# Interface mutations in a minibinder against 4a-hydroxytetrahydrobiopterin dehydratase

The target was 4a-hydroxytetrahydrobiopterin dehydratase from an unclassified Streptomyces.

Target sequence: MPSEPLSQKEIEDRLRELPGWSFEDDRIHRTYRLGSHRAAGAFVAHVCVVQDELNHHSDLTLGYDTVRLAVNSHDAGGRVTEKDFALAERVQALAPAHGAH

Starting binder sequence: SRFRRLLRLVRDGVMDDEAKLARFLHTAFDLGPDAAKVATAILAYIVARRRGKPSPRIPSEEQLERMVDSQPPEDVDRLIEVAEQ

Modelled complex:
């Protein structure tokens, strides 16, 4: 069953609990800064594990010392759903272990 | 074997603790590209088994063992050490 799209209010409410994450162009997104290129690579690898476990994947962009995630749900017409927030919450929780800010 | 020990530690401990997984991946990437490849292959294998989705692109357990056995033993010992913490 596809997830239900969240309302604008629901998205805004959920983003209050995820500092650094924003809603734009029907996606939630954040850029994390890492202490080195290798640290950014390790962070991406960890995020990929989480995404595969959830079977829900974002657009990941690896810069030199940054990682940007942007995500919505294709099976909900390209809208933001609970699955997108589940991913964002998992990434937010693992970020301090990598020194990601 | 080093392979069996490493696989057990990752599957039963590292995968379920975000701080351990982060330390494991940092260690693997710091050791170099070969260690990073082995570490990510082990993780992919475990995820695929948990989801029941076999794929020809994901190494078999036998292939993983050969990959681990091809690494410098001191690198595998470092991965085991961090996986135990």
């Amino acid at each position: 069953m596809p997830s239900e799209p969240l309302s604008q209010k629901e998205i805004e409410d959920r983003l209050r609990e995820l500092p650094g994450w924003s809603f734009e162009d029907d996606r939630i997104h954040r850029t994390y800064r890492l202490g080195s290129h290798r640290a950014a690579g390790a962070f991406v690898a960890h995020v990929c594990v989480v995404q595969d476990e959830l079977n829900h994947h974002s657009d990941l962009t690896l810069g030199y010392d940054t990682v940007r995630l942007a995500v919505n749900s294709h099976d909900a017409g390209g809208r933001v759903t609970e699955k997108d927030f589940a991913l964002a919450e998992r990434v937010q929780a693992l970020a301090p272990a990598h020194g990601a800010h | 074997s080093r392979f069996r020990r490493l696989l057990r530690l990752v599957r039963d401990g590292v995968m379920d603790d975000e701080a351990k997984l982060a330390r494991f991946l940092h260690t693997a990437f710091d050791l170099g590209p070969d260690a990073a490849k082995v570490a990510t292959a082990i993780l992919a294998y475990i995820v695929a088994r948990r989801r029941g989705k076999p794929s020809p692109r994901i190494p078999s357990e036998e292939q993983l063992e050969r990959m681990v056995d091809s690494q410098p033993p001191e690198d595998v010992d470092r991965l085991i050490e961090v996986a135990e913490q």

All structures and changes in binding described here were predicted by a computational model, not measured.

## Binder helix 2 and the end of helix 3

Round 1 made the binder mutations F29->H and R51->Q, and the variant ranked worse than the starting design. F29 had covered target G41, A42 and A45, while R51 had hydrogen-bonded to the backbone of target D52. No reliable pose emerged. Polar histidine may suit that nonpolar patch poorly, but its effect could not be separated from that of glutamine.

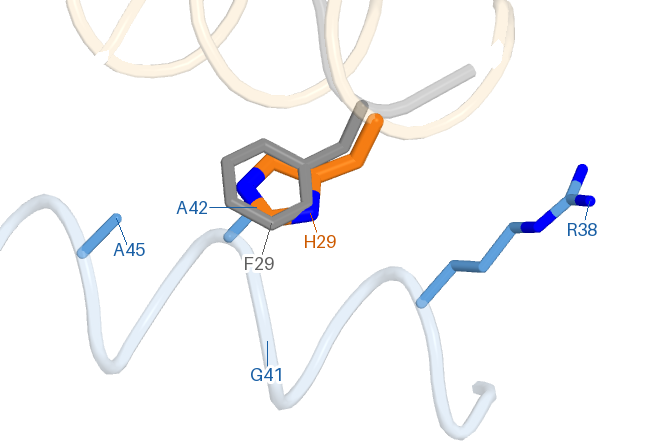
F29->H beside target G41, A42 and A45, with the old side chain in gray, the new one in orange and target residues in blue. Dashes in these pictures mark polar contacts in a single prediction; the text goes by what most predictions agree on, which may be fewer bonds.

In round 2, F29->M with T40->I left the ranking essentially unchanged, and the starting design remained the incumbent. M29 lay against target R38, G41 and A42, suggesting that a flexible hydrophobic chain could stand in for the ring. I40 lost threonine's marginal contact with target A45, and binder E18 lost its hydrogen bond to target H46.

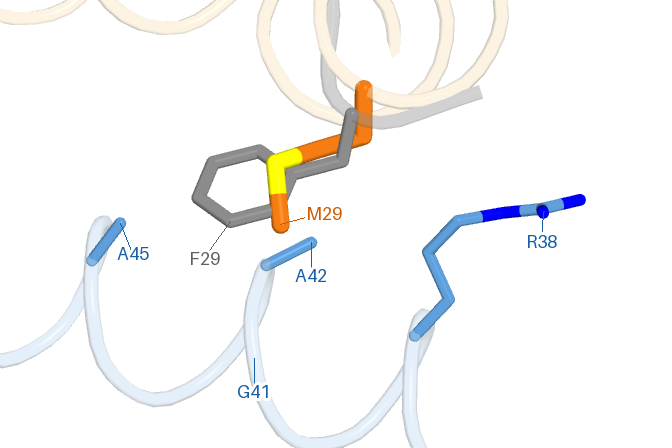
F29->M with target R38, G41, A42 and A45.

Round 3 combined E18->G, L21->E, L25->M and R50->M, and the modelled interaction got weaker. E18 and R50 had formed salt bridges with target R90 and E53, respectively, and both leucines had rested against target H46. The variant could not be placed with confidence. Removing two charge pairs and putting a carboxylate at a packing position were both plausible costs.

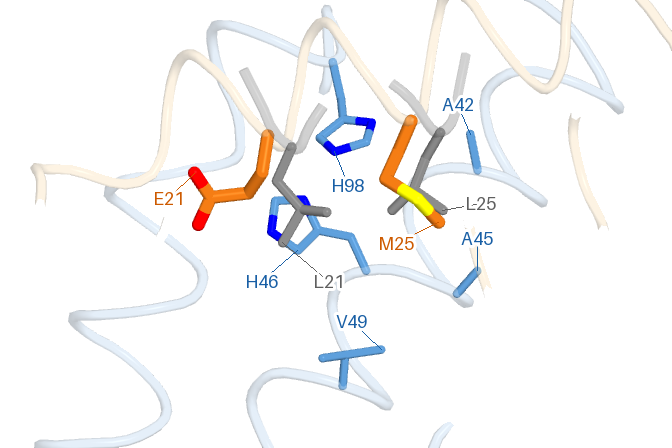
L25->M and L21->E near target A45, H46 and V49.

The round 4 variant, carrying E18->Y, A22->K, F29->N and R51->H, ranked worse. The small A22 had fitted against target A97 and H98, where lysine may lack room, and asparagine offered little to replace F29's nonpolar surface. The polar contacts of E18 and R51 were also at stake, but the new pose was too uncertain to single out a cause.

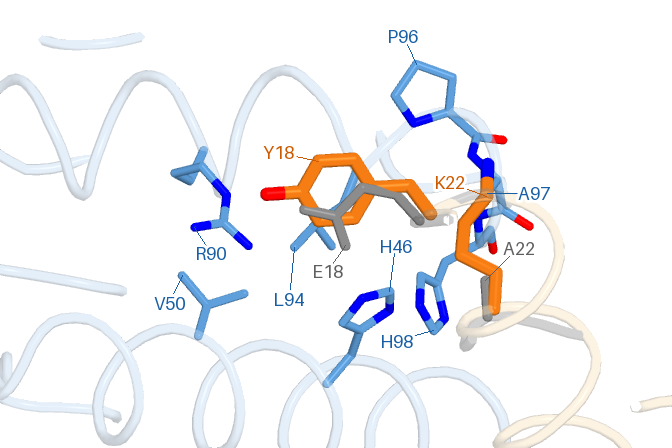
E18->Y and A22->K, overlaid on the earlier pose, near target H46, R90, A97 and H98.

L21->R and L25->T weakened the modelled interaction in round 5. Between them, the leucines had covered target A45 and H46. Although no dependable geometry was obtained, a charged residue and a short polar one would be expected to cover this helix face less well.

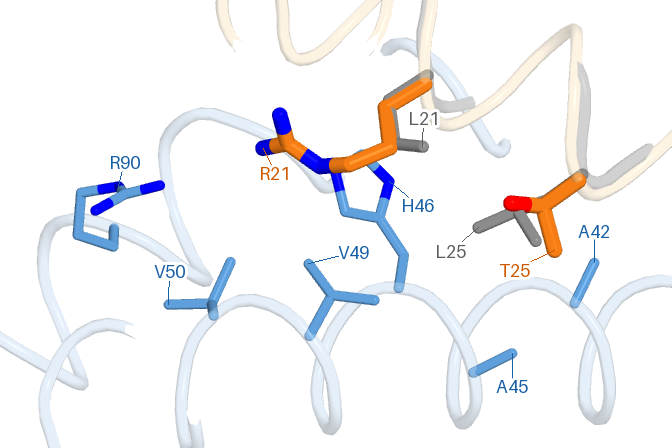
L21->R and L25->T, superimposed on the earlier pose, with target A45, H46 and V49.

Round 6 paired L25->M with F29->W and ranked worse. The original residues had fitted along target G41, A42, A45 and H46, whereas the variant had no trustworthy placement. Both replacements were hydrophobic, so shape or size probably mattered in addition to nonpolar character.

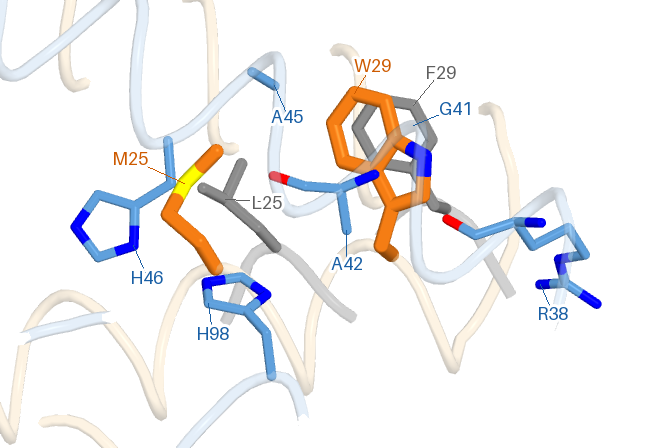
F29->W and L25->M facing target G41, A42, A45 and H46.

With A22->S, D30->Y, V47->N and R51->Y in round 7, the modelled interaction became weaker. A22 had met target A97 and H98, D30 had grazed target R38, and V47 and R51 had engaged target D52 and E53. The new contacts were unresolved, leaving the loss unassigned.

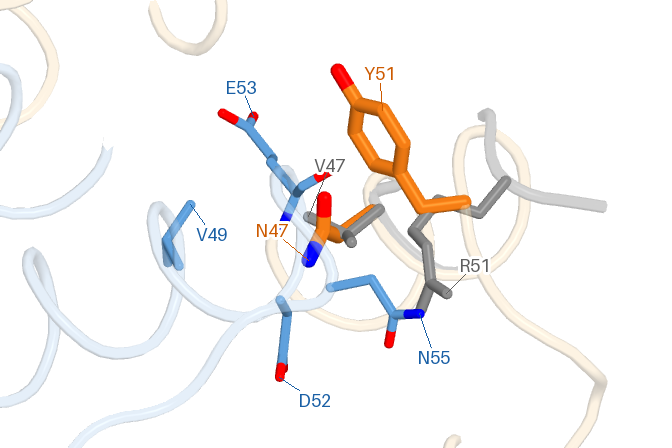
R51->Y and V47->N, laid over the earlier pose, beside target D52, E53 and N55.

Round 8 introduced L21->F and R51->I, which ranked better and became the incumbent. F21 kept the contact with target H46 and also reached target V49, plausibly because the larger ring covered more nonpolar surface. I51 only brushed target D52 and E53, giving up arginine's hydrogen bond. Elsewhere, binder K53 gained a hydrogen bond to target N55, and E18 exchanged its polar bonds to target H46 and R90 for packing against target A93. The gain could be credited only to the pair.

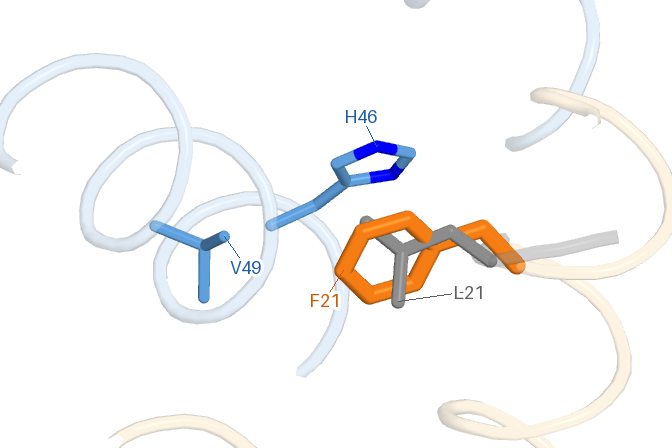
L21->F with target H46 and V49.

## The interface rim and binder helix 1

In round 9, A22->T, D30->L, V47->A and K53->W ranked far worse than the new incumbent. There, D30 had formed a salt bridge with target R38 and K53 a hydrogen bond with target N55. No credible pose was found for the variant. Leucine could not keep the charge pair, and the other mutations may have removed the hydrogen bond, crowded target A97 or reduced packing on target D52 and E53.

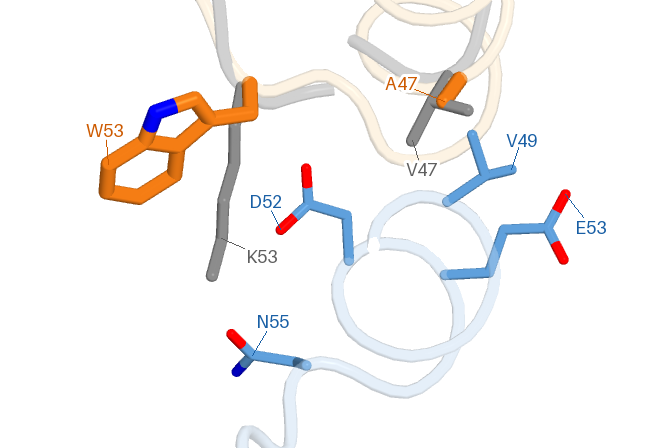
V47->A and K53->W, overlaid on the earlier pose, near target D52, E53 and N55.

Round 10 tested R4->E and V14->Y in helix 1, and the modelled interaction weakened. Neither original residue had touched the target consistently, and the variant's placement was uncertain, so the contacts did not explain the result.

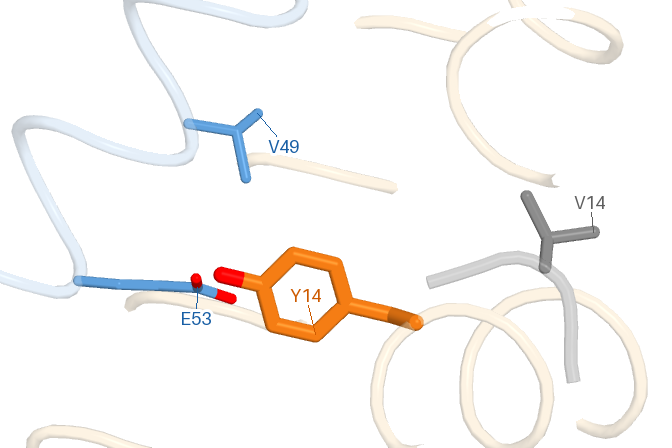
V14->Y, superimposed on the earlier pose, with target V49 and E53.

F21->T, A22->W, F29->L and I51->R together ranked far worse in round 11, without a reliable pose. The rings that had covered target H46 and V49 and the patch around target A42 were both removed, and a very large side chain replaced the alanine beside target A97 and H98. Lost packing and crowding were likely contributors, which the original arginine at position 51 did not offset.

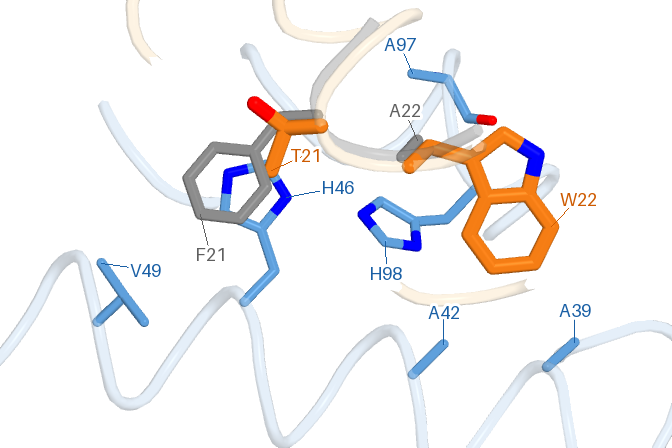
A22->W and F21->T among target H46, V49, A97 and H98.

Round 12 made V47->A and R50->Q, and the modelled interaction became much weaker. V47 had leaned on target D52 and E53, and R50 had paired with the charge of target E53. The new geometry was indeterminate, but alanine has less reach and glutamine no charge, so helix 3 may have lost its hold on this acidic edge.

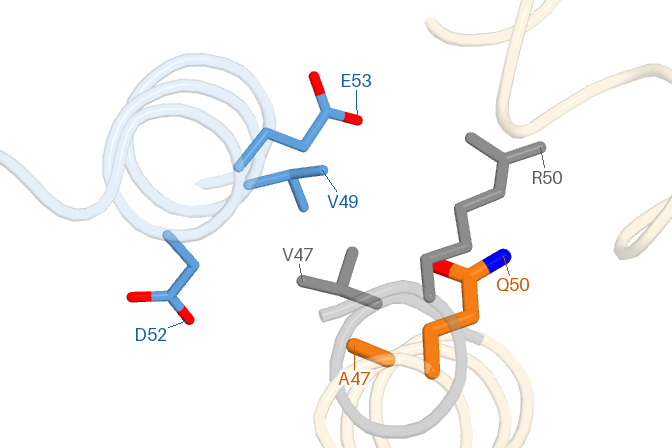
V47->A and R50->Q opposite target V49, D52 and E53.

In round 13, R8->S, M15->Y, E18->H and D30->Y strengthened the modelled interaction, and all were carried forward. Where M15 had only skimmed target V49 and E53, Y15 packed against both and hydrogen-bonded to the glutamate, a mixed surface suited to a ring bearing a hydroxyl. H18 kept the packing on target A93 and L94 and added a hydrogen bond to the A93 backbone. Binder I51 settled against target E53, while position 8 stayed out of contact. These gains apparently outweighed the loss of the salt bridges from D30 to target R38 and from R50 to target E53.

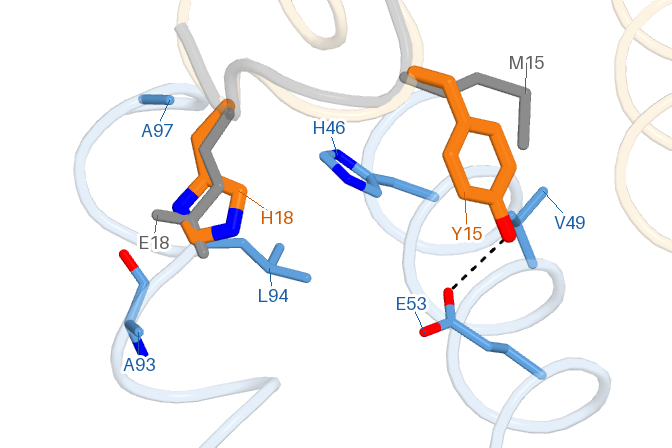
E18->H and M15->Y with target V49, E53, A93 and L94.

## Around target H98 and R38

Round 14 combined H26->S with V47->L and ranked worse. H26 had nestled among target A39, A42 and H98, hydrogen-bonding to the last, whereas S26 scarcely reached target A42. Binder F29 also lost its contact with that alanine. L47 lay on target D52 and E53, where valine had met target V49 and D52. Serine's short reach was the more evident explanation, though it was not tested alone.

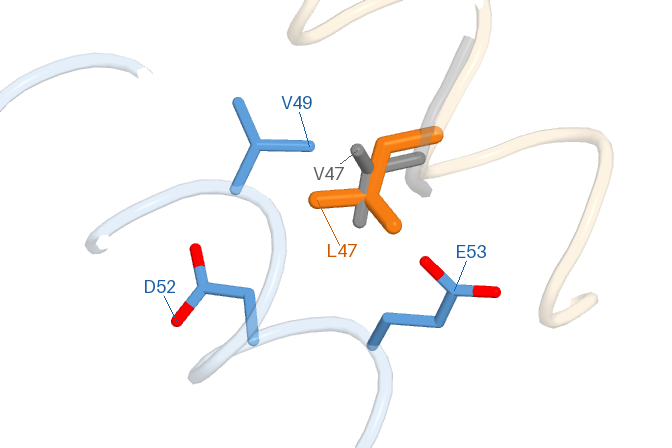
V47->L beside target V49, D52 and E53.

The round 15 set of A22->S, F29->Y, Y30->W and T40->I made the modelled interaction much weaker. S22 gained hydrogen bonds to target H98 and the backbone of target A97, W30 lay against target R38, and I40 made no lasting contact. However, Y29 retained only target G41 from a footprint that had included target R38, A42 and A45. H26 also lost its packing on target A39 and A42 and its hydrogen bond to target H98. The added contacts seemed a poor trade for the close fit of helix 2.

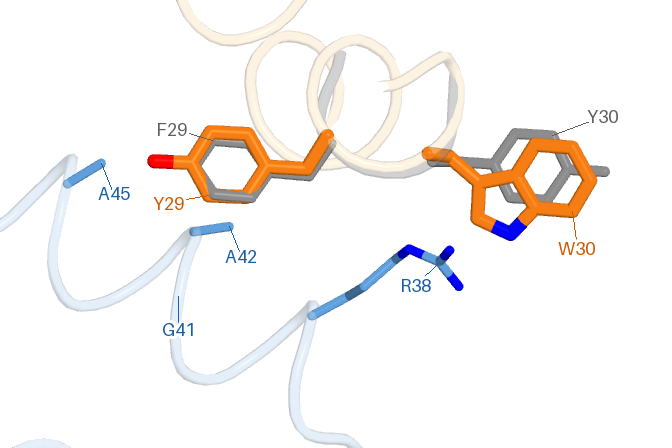
F29->Y and Y30->W near target R38, G41, A42 and A45.

In round 16, Y30->D and T40->I ranked better, giving a new incumbent. Tyrosine had made only glancing contact with target R38, and the restored aspartate formed a salt bridge with it. I40 again had no persistent target contact. The charge pair was the likelier source of the gain, which would suggest that round 13 had improved despite D30->Y.

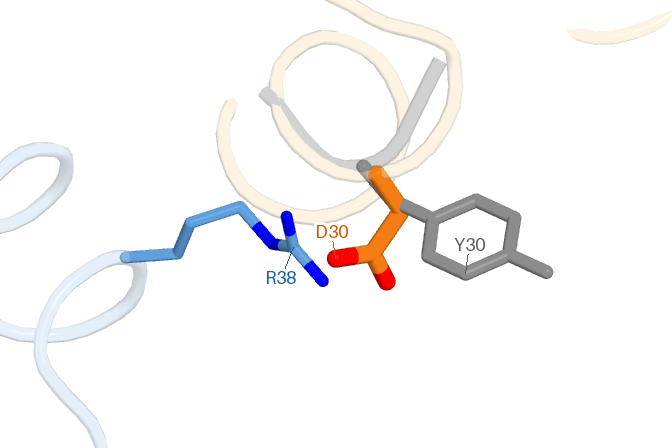
Y30->D with target R38.

## The binder scaffold and the contact face

Round 17 introduced D34->P and E61->P; the modelled interaction got stronger, and both were retained. Neither position, in helices 3 and 4 respectively, had a stable target contact before or after. Proline may have stiffened the backbone usefully, but the contacts offered no explanation.

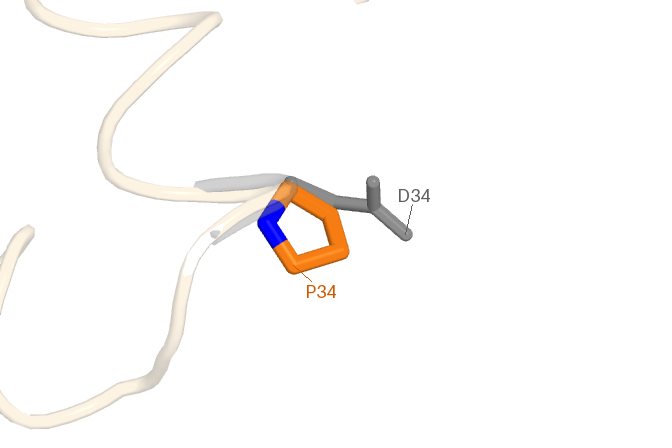
D34->P, with no target residue close enough to be drawn.

With F21->Y, H26->K, D30->E and I51->K, round 18 ranked far worse. In the incumbent, F21 had covered target H46 and V49, H26 had hydrogen-bonded to target H98, D30 had paired with target R38, and I51 had rested on target E53. The variant gave no convincing pose. An added hydroxyl beside target V49 or the loss of the histidine ring could have contributed, and a lysine near the acidic edge did not compensate.

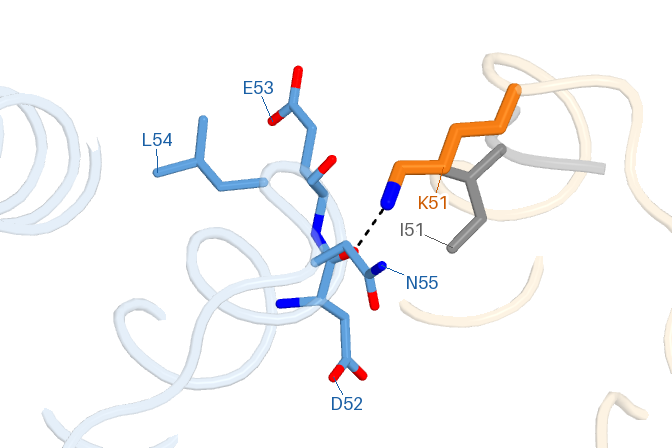
I51->K alongside target D52, E53, L54 and N55.

## The interface as a whole

The best design was the round 17 variant, which ranked far better than the start and had a confidently predicted interface. It carried R8->S, M15->Y, E18->H, L21->F, D34->P, T40->I, R51->I and E61->P.

Final binder sequence: SRFRRLLSLVRDGVYDDHAKFARFLHTAFDLGPPAAKVAIAILAYIVARRIGKPSPRIPSPEQLERMVDSQPPEDVDRLIEVAEQ

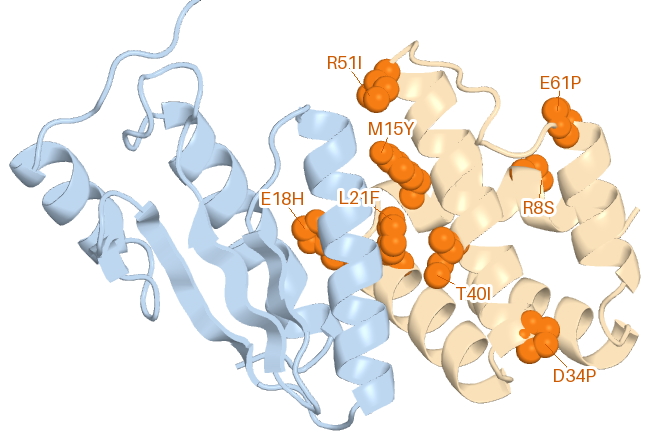
The final complex, with the target in pale blue, the binder in pale orange and side chains that differ from the start as orange spheres.

Because mutations were always made in groups, preferences at single positions remained inferences. The predictions favored a hydrophobic face on binder helix 2, with F21, L25 and F29 covering target G41, A42, A45, H46 and V49; methionine appeared tolerable at 29. Against target A93, L94, A97 and H98, they favored a small alanine at 22 between hydrogen-bonding histidines at 18 and 26. At the rim, they favored aspartate at 30 opposite target R38, tyrosine at 15 spanning target V49 and E53, branched nonpolar residues at 47 and 51, and lysine at 53 reaching target N55.

The predictions disfavored designs with polar or charged residues at 21, 25 or 29, rings larger than phenylalanine at 29, bulk at 22, or shortened side chains at 26 or 47. Added hydrogen bonds accompanied a stronger modelled interaction only when the central packing was preserved.